The target was a DUF4333 domain-containing protein from Actinomycetota.

Target sequence: MRRIAAATMLAVMPLFTLTGCTGSVPKNEVETQIADQLEAQVGQRPDSIECPGDLEAKEGATMRCTLSAGDTKYGVDVQVTKAEGGKAEFDIQVDDAPMN

Starting binder sequence: SEEERIERIVRQFPRRFRPAFRRIIRENRRNGGTAKEASAAIARAMRRLRASARERREIERITLPGFIKLYGVNPKKNQ

Computed backbone of the complex, before any changes:
Amino acid sequence: MRRIAAATMLAVMPLFTLTGCTGSVPKNEVETQIADQLEAQVGQRPDSIECPGDLEAKEGATMRCTLSAGDTKYGVDVQVTKAEGGKAEFDIQVDDAPMN
Amino acid sequence: SEEERIERIVRQFPRRFRPAFRRIIRENRRNGGTAKEASAAIARAMRRLRASARERREIERITLPGFIKLYGVNPKKNQ
Repeated sequence: MRRIAAATMLAVMPLFTLTGCTGSVPKNEVETQIADQLEAQVGQRPDSIECPGDLEAKEGATMRCTLSAGDTKYGVDVQVTKAEGGKAEFDIQVDDAPMN
Repeated sequence: SEEERIERIVRQFPRRFRPAFRRIIRENRRNGGTAKEASAAIARAMRRLRASARERREIERITLPGFIKLYGVNPKKNQ
């Protein structure tokens, strides 16, 4: 009887279900948020922001994106500073020198 | 130094705009102004100096990355 009850605990949801609850910020949303904040804070919008993928909604997660302004490109380092409920707060740092 | 950081941006501008833009950026920084206010003042100076569409685009390509570095811009926190 005890071992049958313990076998019933095998109905615990698979870890991939719990992993499915961990959040990320979609690539296009990260790109849009960076561009919107640059426009709001600088008064100018970049021609594009290109990120390599989704941003993990986990404190300390990092990603390197590219900012385009005309034919000039800058690397942009993104770092998540706080994450909650699939949302993330992040900082950016733009390279001192252009990539090209 | 602050002055060296400003000059690093200013020397990228076409020569005819440098005196006005240097003064704008220096004054804005001295007064604790924002990057958006500096961008607006530069836009007004470009109109006064009759910048072409090509010159305006070139200047904006310089001020966007330059002001990100000079002012330390961070995206708004997600809610």

All structures and changes in binding described here were computed, and none was confirmed by measurement.

The first step was A35V+P75Q, which likely weakened engagement with the target. In the binder's third helix, V35 packed against target V42, which alanine had only grazed. In the binder's tail, however, P75 had rested on target Q37 and F90, while glutamine merely brushed I92. Binder F67 also lost target V42, and binder K36 traded its backbone hydrogen bond with target Q41 for a bond to A40. These losses may have outweighed the new packing. The starting design remained the template, the best design so far and the basis for the next step.

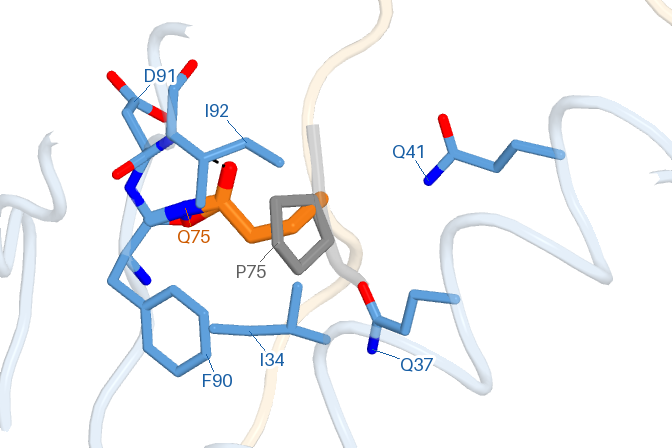
P75Q near target Q37, F90 and I92, with the old side chain in gray, the new one in orange and target residues in blue. In every panel, a dashed line is a polar contact in that particular model; the text follows the consensus of the predictions, so the two can differ.

R61F+L64N was predicted to be strongly affinity-reducing, and no reliable bound arrangement emerged. In the binder's fourth helix, R61 had packed on target A69 and G70, and L64 on V42, Q44 and P46. Polar asparagine seemed a poor substitute for leucine against valine and proline, though the loss of arginine could also have mattered.

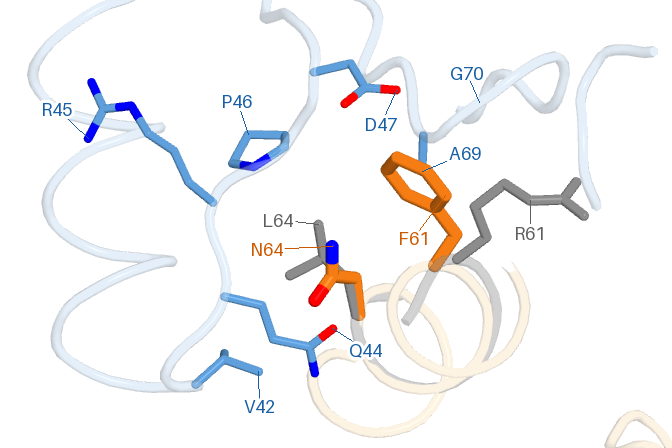
R61F+L64N laid onto the earlier pose, near target V42, Q44, P46, A69 and G70.

L64F+P65A+K77V seemed to leave predicted affinity about where it was. Binder F64 kept leucine's partners and added target L38, L67 and A69, while A65 stayed on target Y74. In the tail, V77 gained packing on target Q33, Q37, F90 and I92, plus a backbone hydrogen bond with F90. Elsewhere, binder S39, F67 and I68 lost contacts with target Q44, V42 and L38, respectively, perhaps offsetting the gains. The template was unchanged.

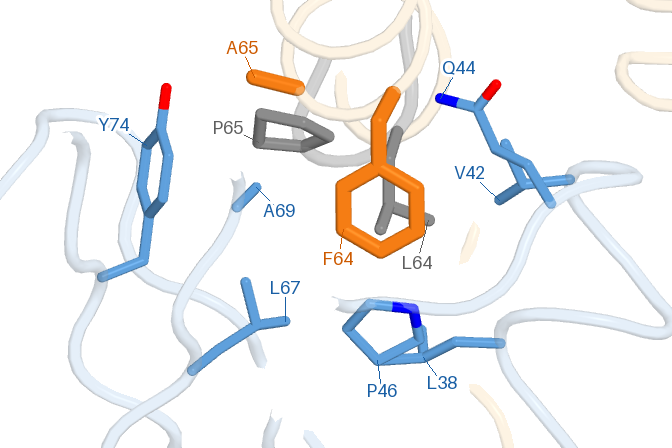
L64F+P65A beside target L38, V42, P46, L67, A69 and Y74.

For L64W, the computed outcome against the template was a large loss, with no dependable placement of the binder. Since phenylalanine had been accommodated here alongside other mutations, tryptophan's larger double ring probably exceeded the space that leucine filled against target V42, Q44 and P46.

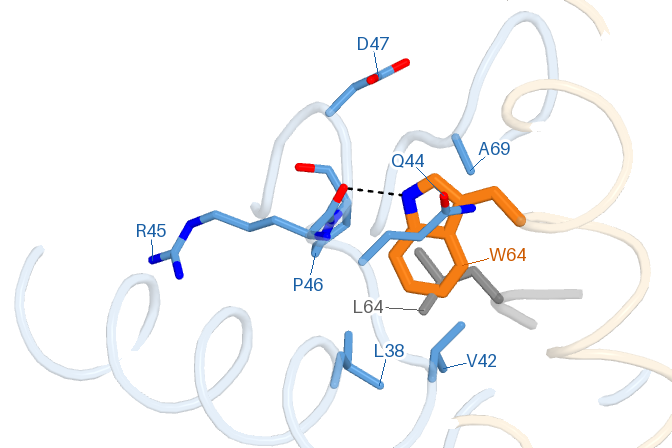
L64W among target L38, V42, Q44 and P46.

Introducing E60Q+V73L+K76P left modelled affinity essentially unchanged. Binder L73 extended from target Q41 to the hydrophobic L38 and I92, while Q60 loosened the contact that glutamate had made with target Q44. Binder position 76 had no lasting partner as either lysine or proline. These mutations were not kept.

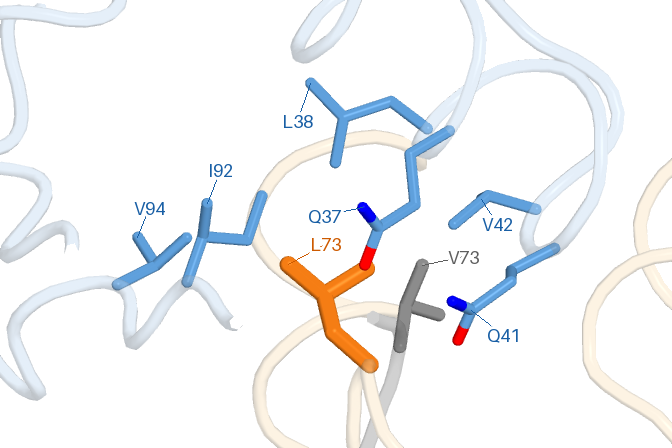
V73L beside target L38, Q41 and I92.

With S39T+P65L, engagement with the target likely intensified. Binder T39 retained serine's hydrogen bond to the backbone of target V42 and added packing on G43, although both it and binder T63 stopped hydrogen bonding to target Q44. Binder L65 packed on target Y74, as proline had. Threonine's extra methyl group may have improved the fit, and leucine could have offered the aromatic ring more nonpolar surface while steadying the fourth helix. Their contributions were not separated, and both entered the template.

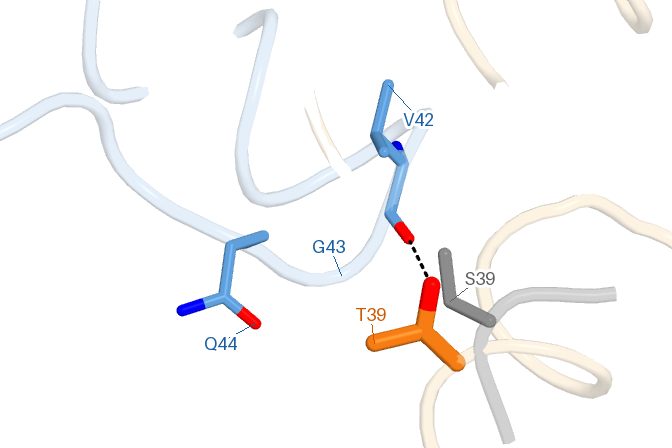
S39T next to target V42, G43 and Q44.

K36M+L65N came out as sharply affinity-reducing in the prediction. Binder M36 kept the backbone hydrogen bond with target Q41 and added packing on A40. Binder N65 still touched target Y74 and even hydrogen bonded to it. The contacts alone did not explain the drop, but asparagine is costly to strip of water and favors helices less than leucine does.

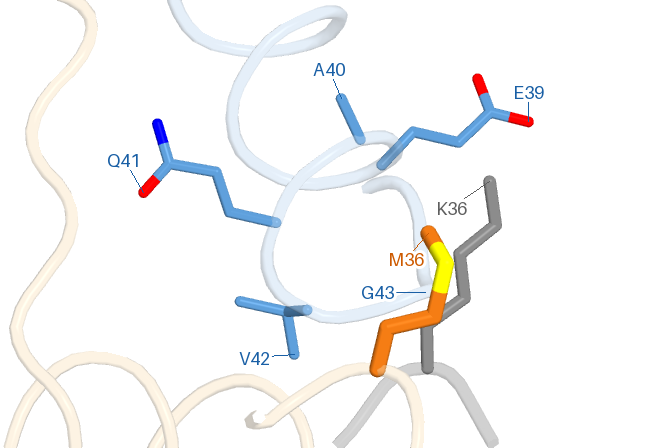
K36M near target A40, Q41 and V42.

It appeared that E60D+G72S+N74P lowered predicted affinity. Binder D60 gained a hydrogen bond to target Q44, but S72 lost glycine's faint contact with target Q41, and P74 lost asparagine's backbone hydrogen bond to that same residue. The binder also shifted on the target. Proline has no backbone NH and restricts the chain, while serine is less flexible than glycine, so either could have disturbed the loop.

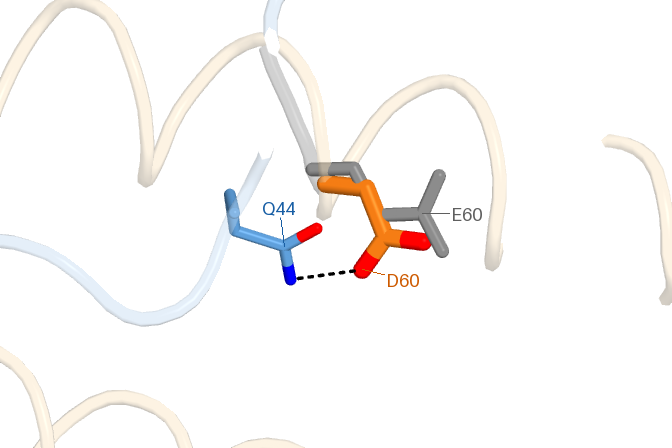
E60D beside target Q44.

Compared with the template, K36D+K69Y was a wash in the computed binding. Binder D36 preserved the hydrogen bond with target Q41 despite the charge reversal, as suited a bond between backbones. In the fourth helix, Y69 gave up lysine's hydrogen bond to the backbone of target D96 and found no stable replacement, at little apparent cost. Neither mutation was retained.

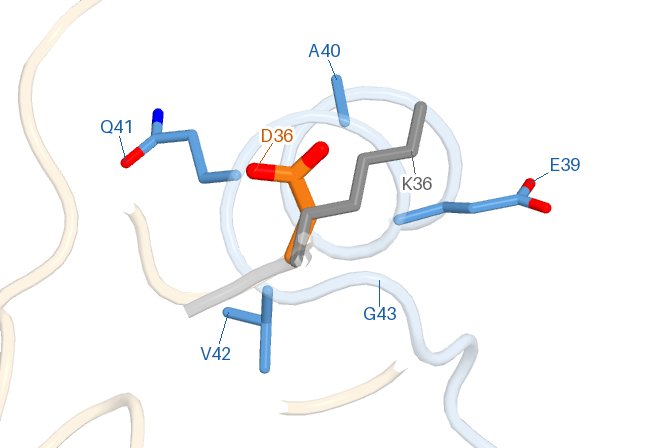
K36D alongside target A40, Q41 and V42.

Adding K36F+E60W+I68L greatly decreased predicted affinity and left the bound geometry uncertain. In the template, these binder positions had met target Q41, Q44, and the L38 and V94 pair, respectively. Two new aromatic groups may have crowded the interface, or leucine's different branching may have spoiled the hydrophobic fit. No single cause could be identified.

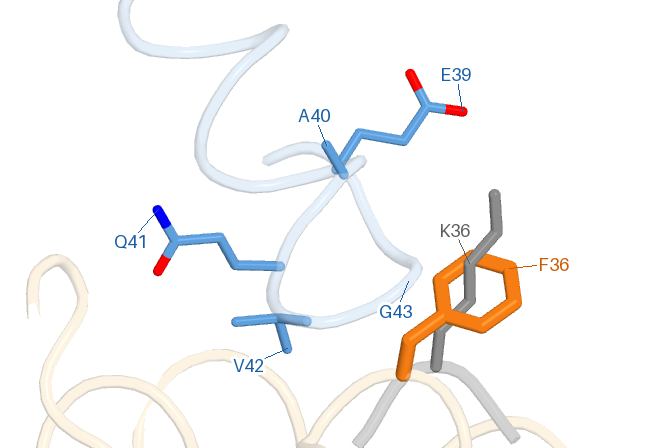
K36F near target A40, Q41 and G43.

The I68V+K69V+K77M variant's engagement likely held steady. The shorter binder V68 kept target V94 but lost L38, and V69 replaced a hydrogen bond to target D96 with packing. Binder M77, where lysine had made a backbone hydrogen bond to target Q37, spread across Q33, I34, Q37, F90 and I92 and bonded to the F90 backbone. Gains in the tail may have balanced losses in the helix, and the template stayed as it was.

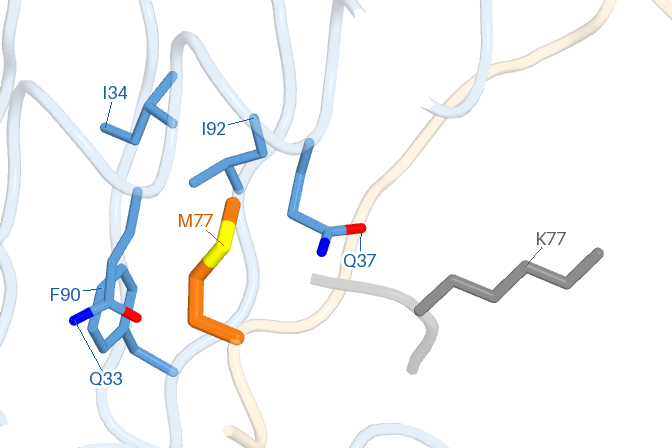
K77M near target Q33, I34, Q37, F90 and I92, with the old binder laid onto the new pose.

The predicted effect of A35H+K36R+L65F was a steep reduction in affinity, without a trustworthy model of the complex. Binder A35 had sat just within reach of target Q41 and V42, K36 had bonded to the Q41 backbone, and L65 had leaned on target Y74. All three replacements were larger, which made crowding plausible but unproven.

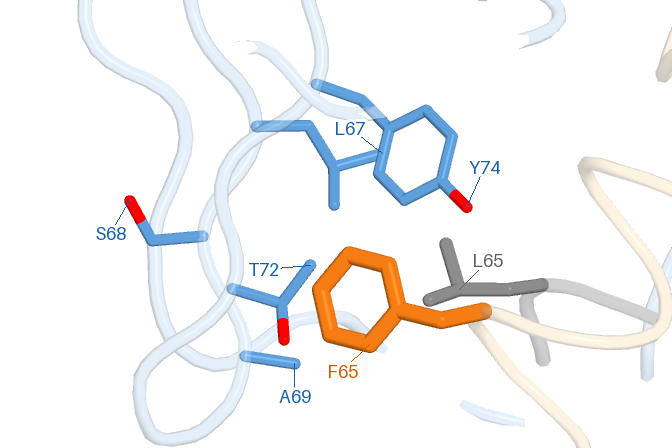
L65F near target A69, T72 and Y74.

N78I appeared to leave computed affinity much as before. Near the binder's C terminus, asparagine had packed on target Q37, whereas isoleucine lay against Q33 and F90. A nonpolar side chain suited that aromatic neighbor, but exchanging contacts at the chain's end apparently mattered little, and the mutation was dropped.

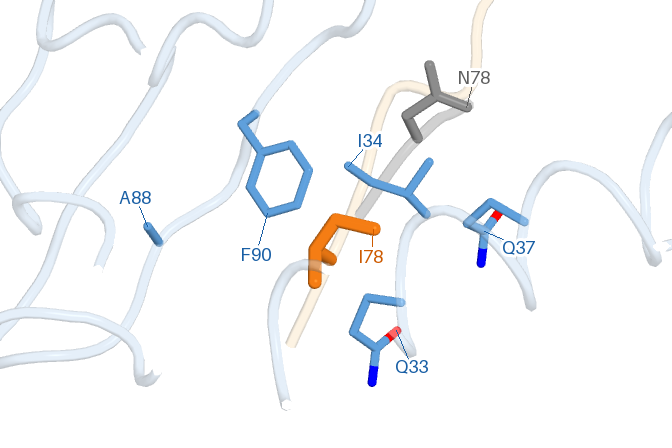
N78I near target Q33, Q37 and F90, with the old binder laid onto the new pose.

Set against the template, A35Q+L64W was a heavy predicted loss, and the binder had no convincing docked position. Tryptophan again replaced the leucine that fitted against target V42, Q44 and P46. L64W alone had done similar damage earlier, so this step revealed little about glutamine at binder position 35.

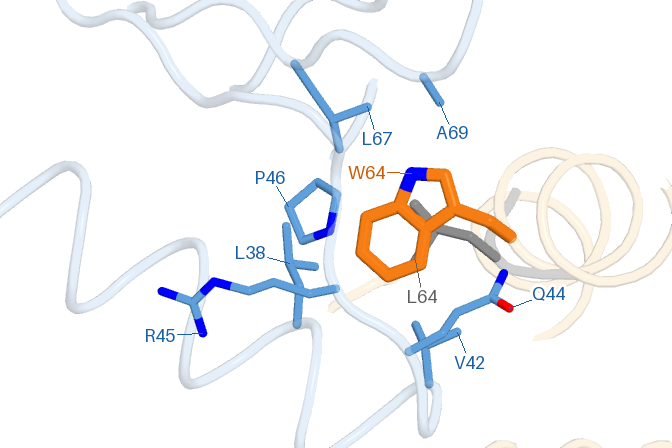
L64W surrounded by target V42, Q44, P46 and L67.

Introducing E60G increased the binder's predicted affinity. Glutamate in the fourth helix had packed on target Q44, which glycine scarcely reached. The contacts did not explain the improvement, especially as glycine usually destabilizes helices. Removing a side chain may have let neighboring residues settle more comfortably. E60G joined the template.

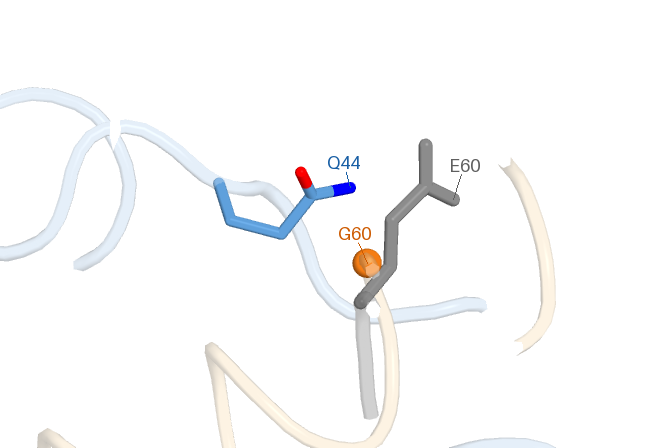
E60G next to target Q44.

With R57K+K69Q+K77R, engagement likely grew stronger. Binder positions 57 and 77 had no persistent target contacts before or after. Binder K69 had packed on target Y74 and D96 and bonded to the D96 backbone, whereas Q69 bonded to the D95 backbone and still packed on D96. Glutamine's amide may have suited this target loop better, although its effect was not isolated. All three mutations were carried forward.

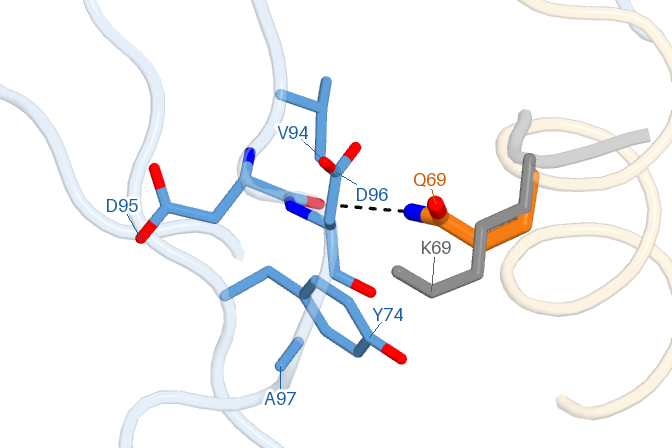
K69Q near target Y74, D95 and D96.

That design was the best overall, combining S39T, R57K, E60G, P65L, K69Q and K77R. It was predicted to bind far better than the start, with a confidently modelled interface.

Final binder sequence: SEEERIERIVRQFPRRFRPAFRRIIRENRRNGGTAKEATAAIARAMRRLRASARERKEIGRITLLGFIQLYGVNPKRNQ

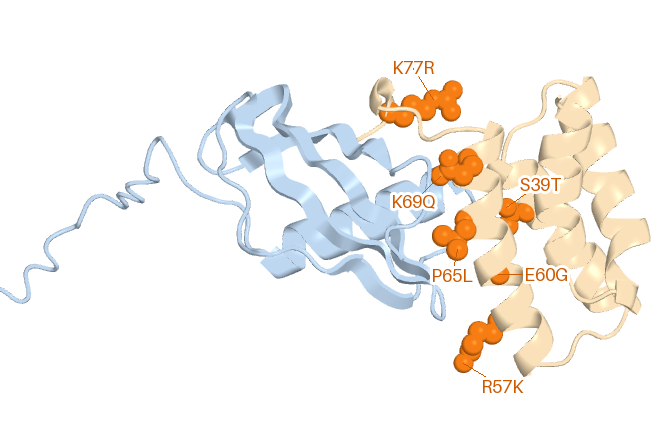
The final complex, with the target in pale blue, the binder in pale orange and side chains that differ from the start as orange spheres.

The predictions favored a binder whose fourth helix laid medium-sized hydrophobic side chains against the target: L64 on target V42, Q44 and P46, L65 on target A69, T72 and Y74, and I68 on target L38 and V94. Binder F67 added cover for target V42, and binder V73 for target L38 and I92. Polar groups bordered this core, with binder T39 and Q69 bonding to the backbones of target V42 and D95, and binder R61 forming a salt bridge with target D47. Binder N74 held target Q41 through a backbone hydrogen bond, and glycine was preferred at binder position 60.

The clearest thing to avoid was tryptophan at binder position 64. Asparagine at 64 or 65, proline at 74 and aromatic residues at 36, 60 or 65 also appeared in poorer designs, though always with other mutations. Designs with extra hydrophobic contacts from the tail brought no net gain, so the predictions favored a well-fitted core over simply touching more of the target.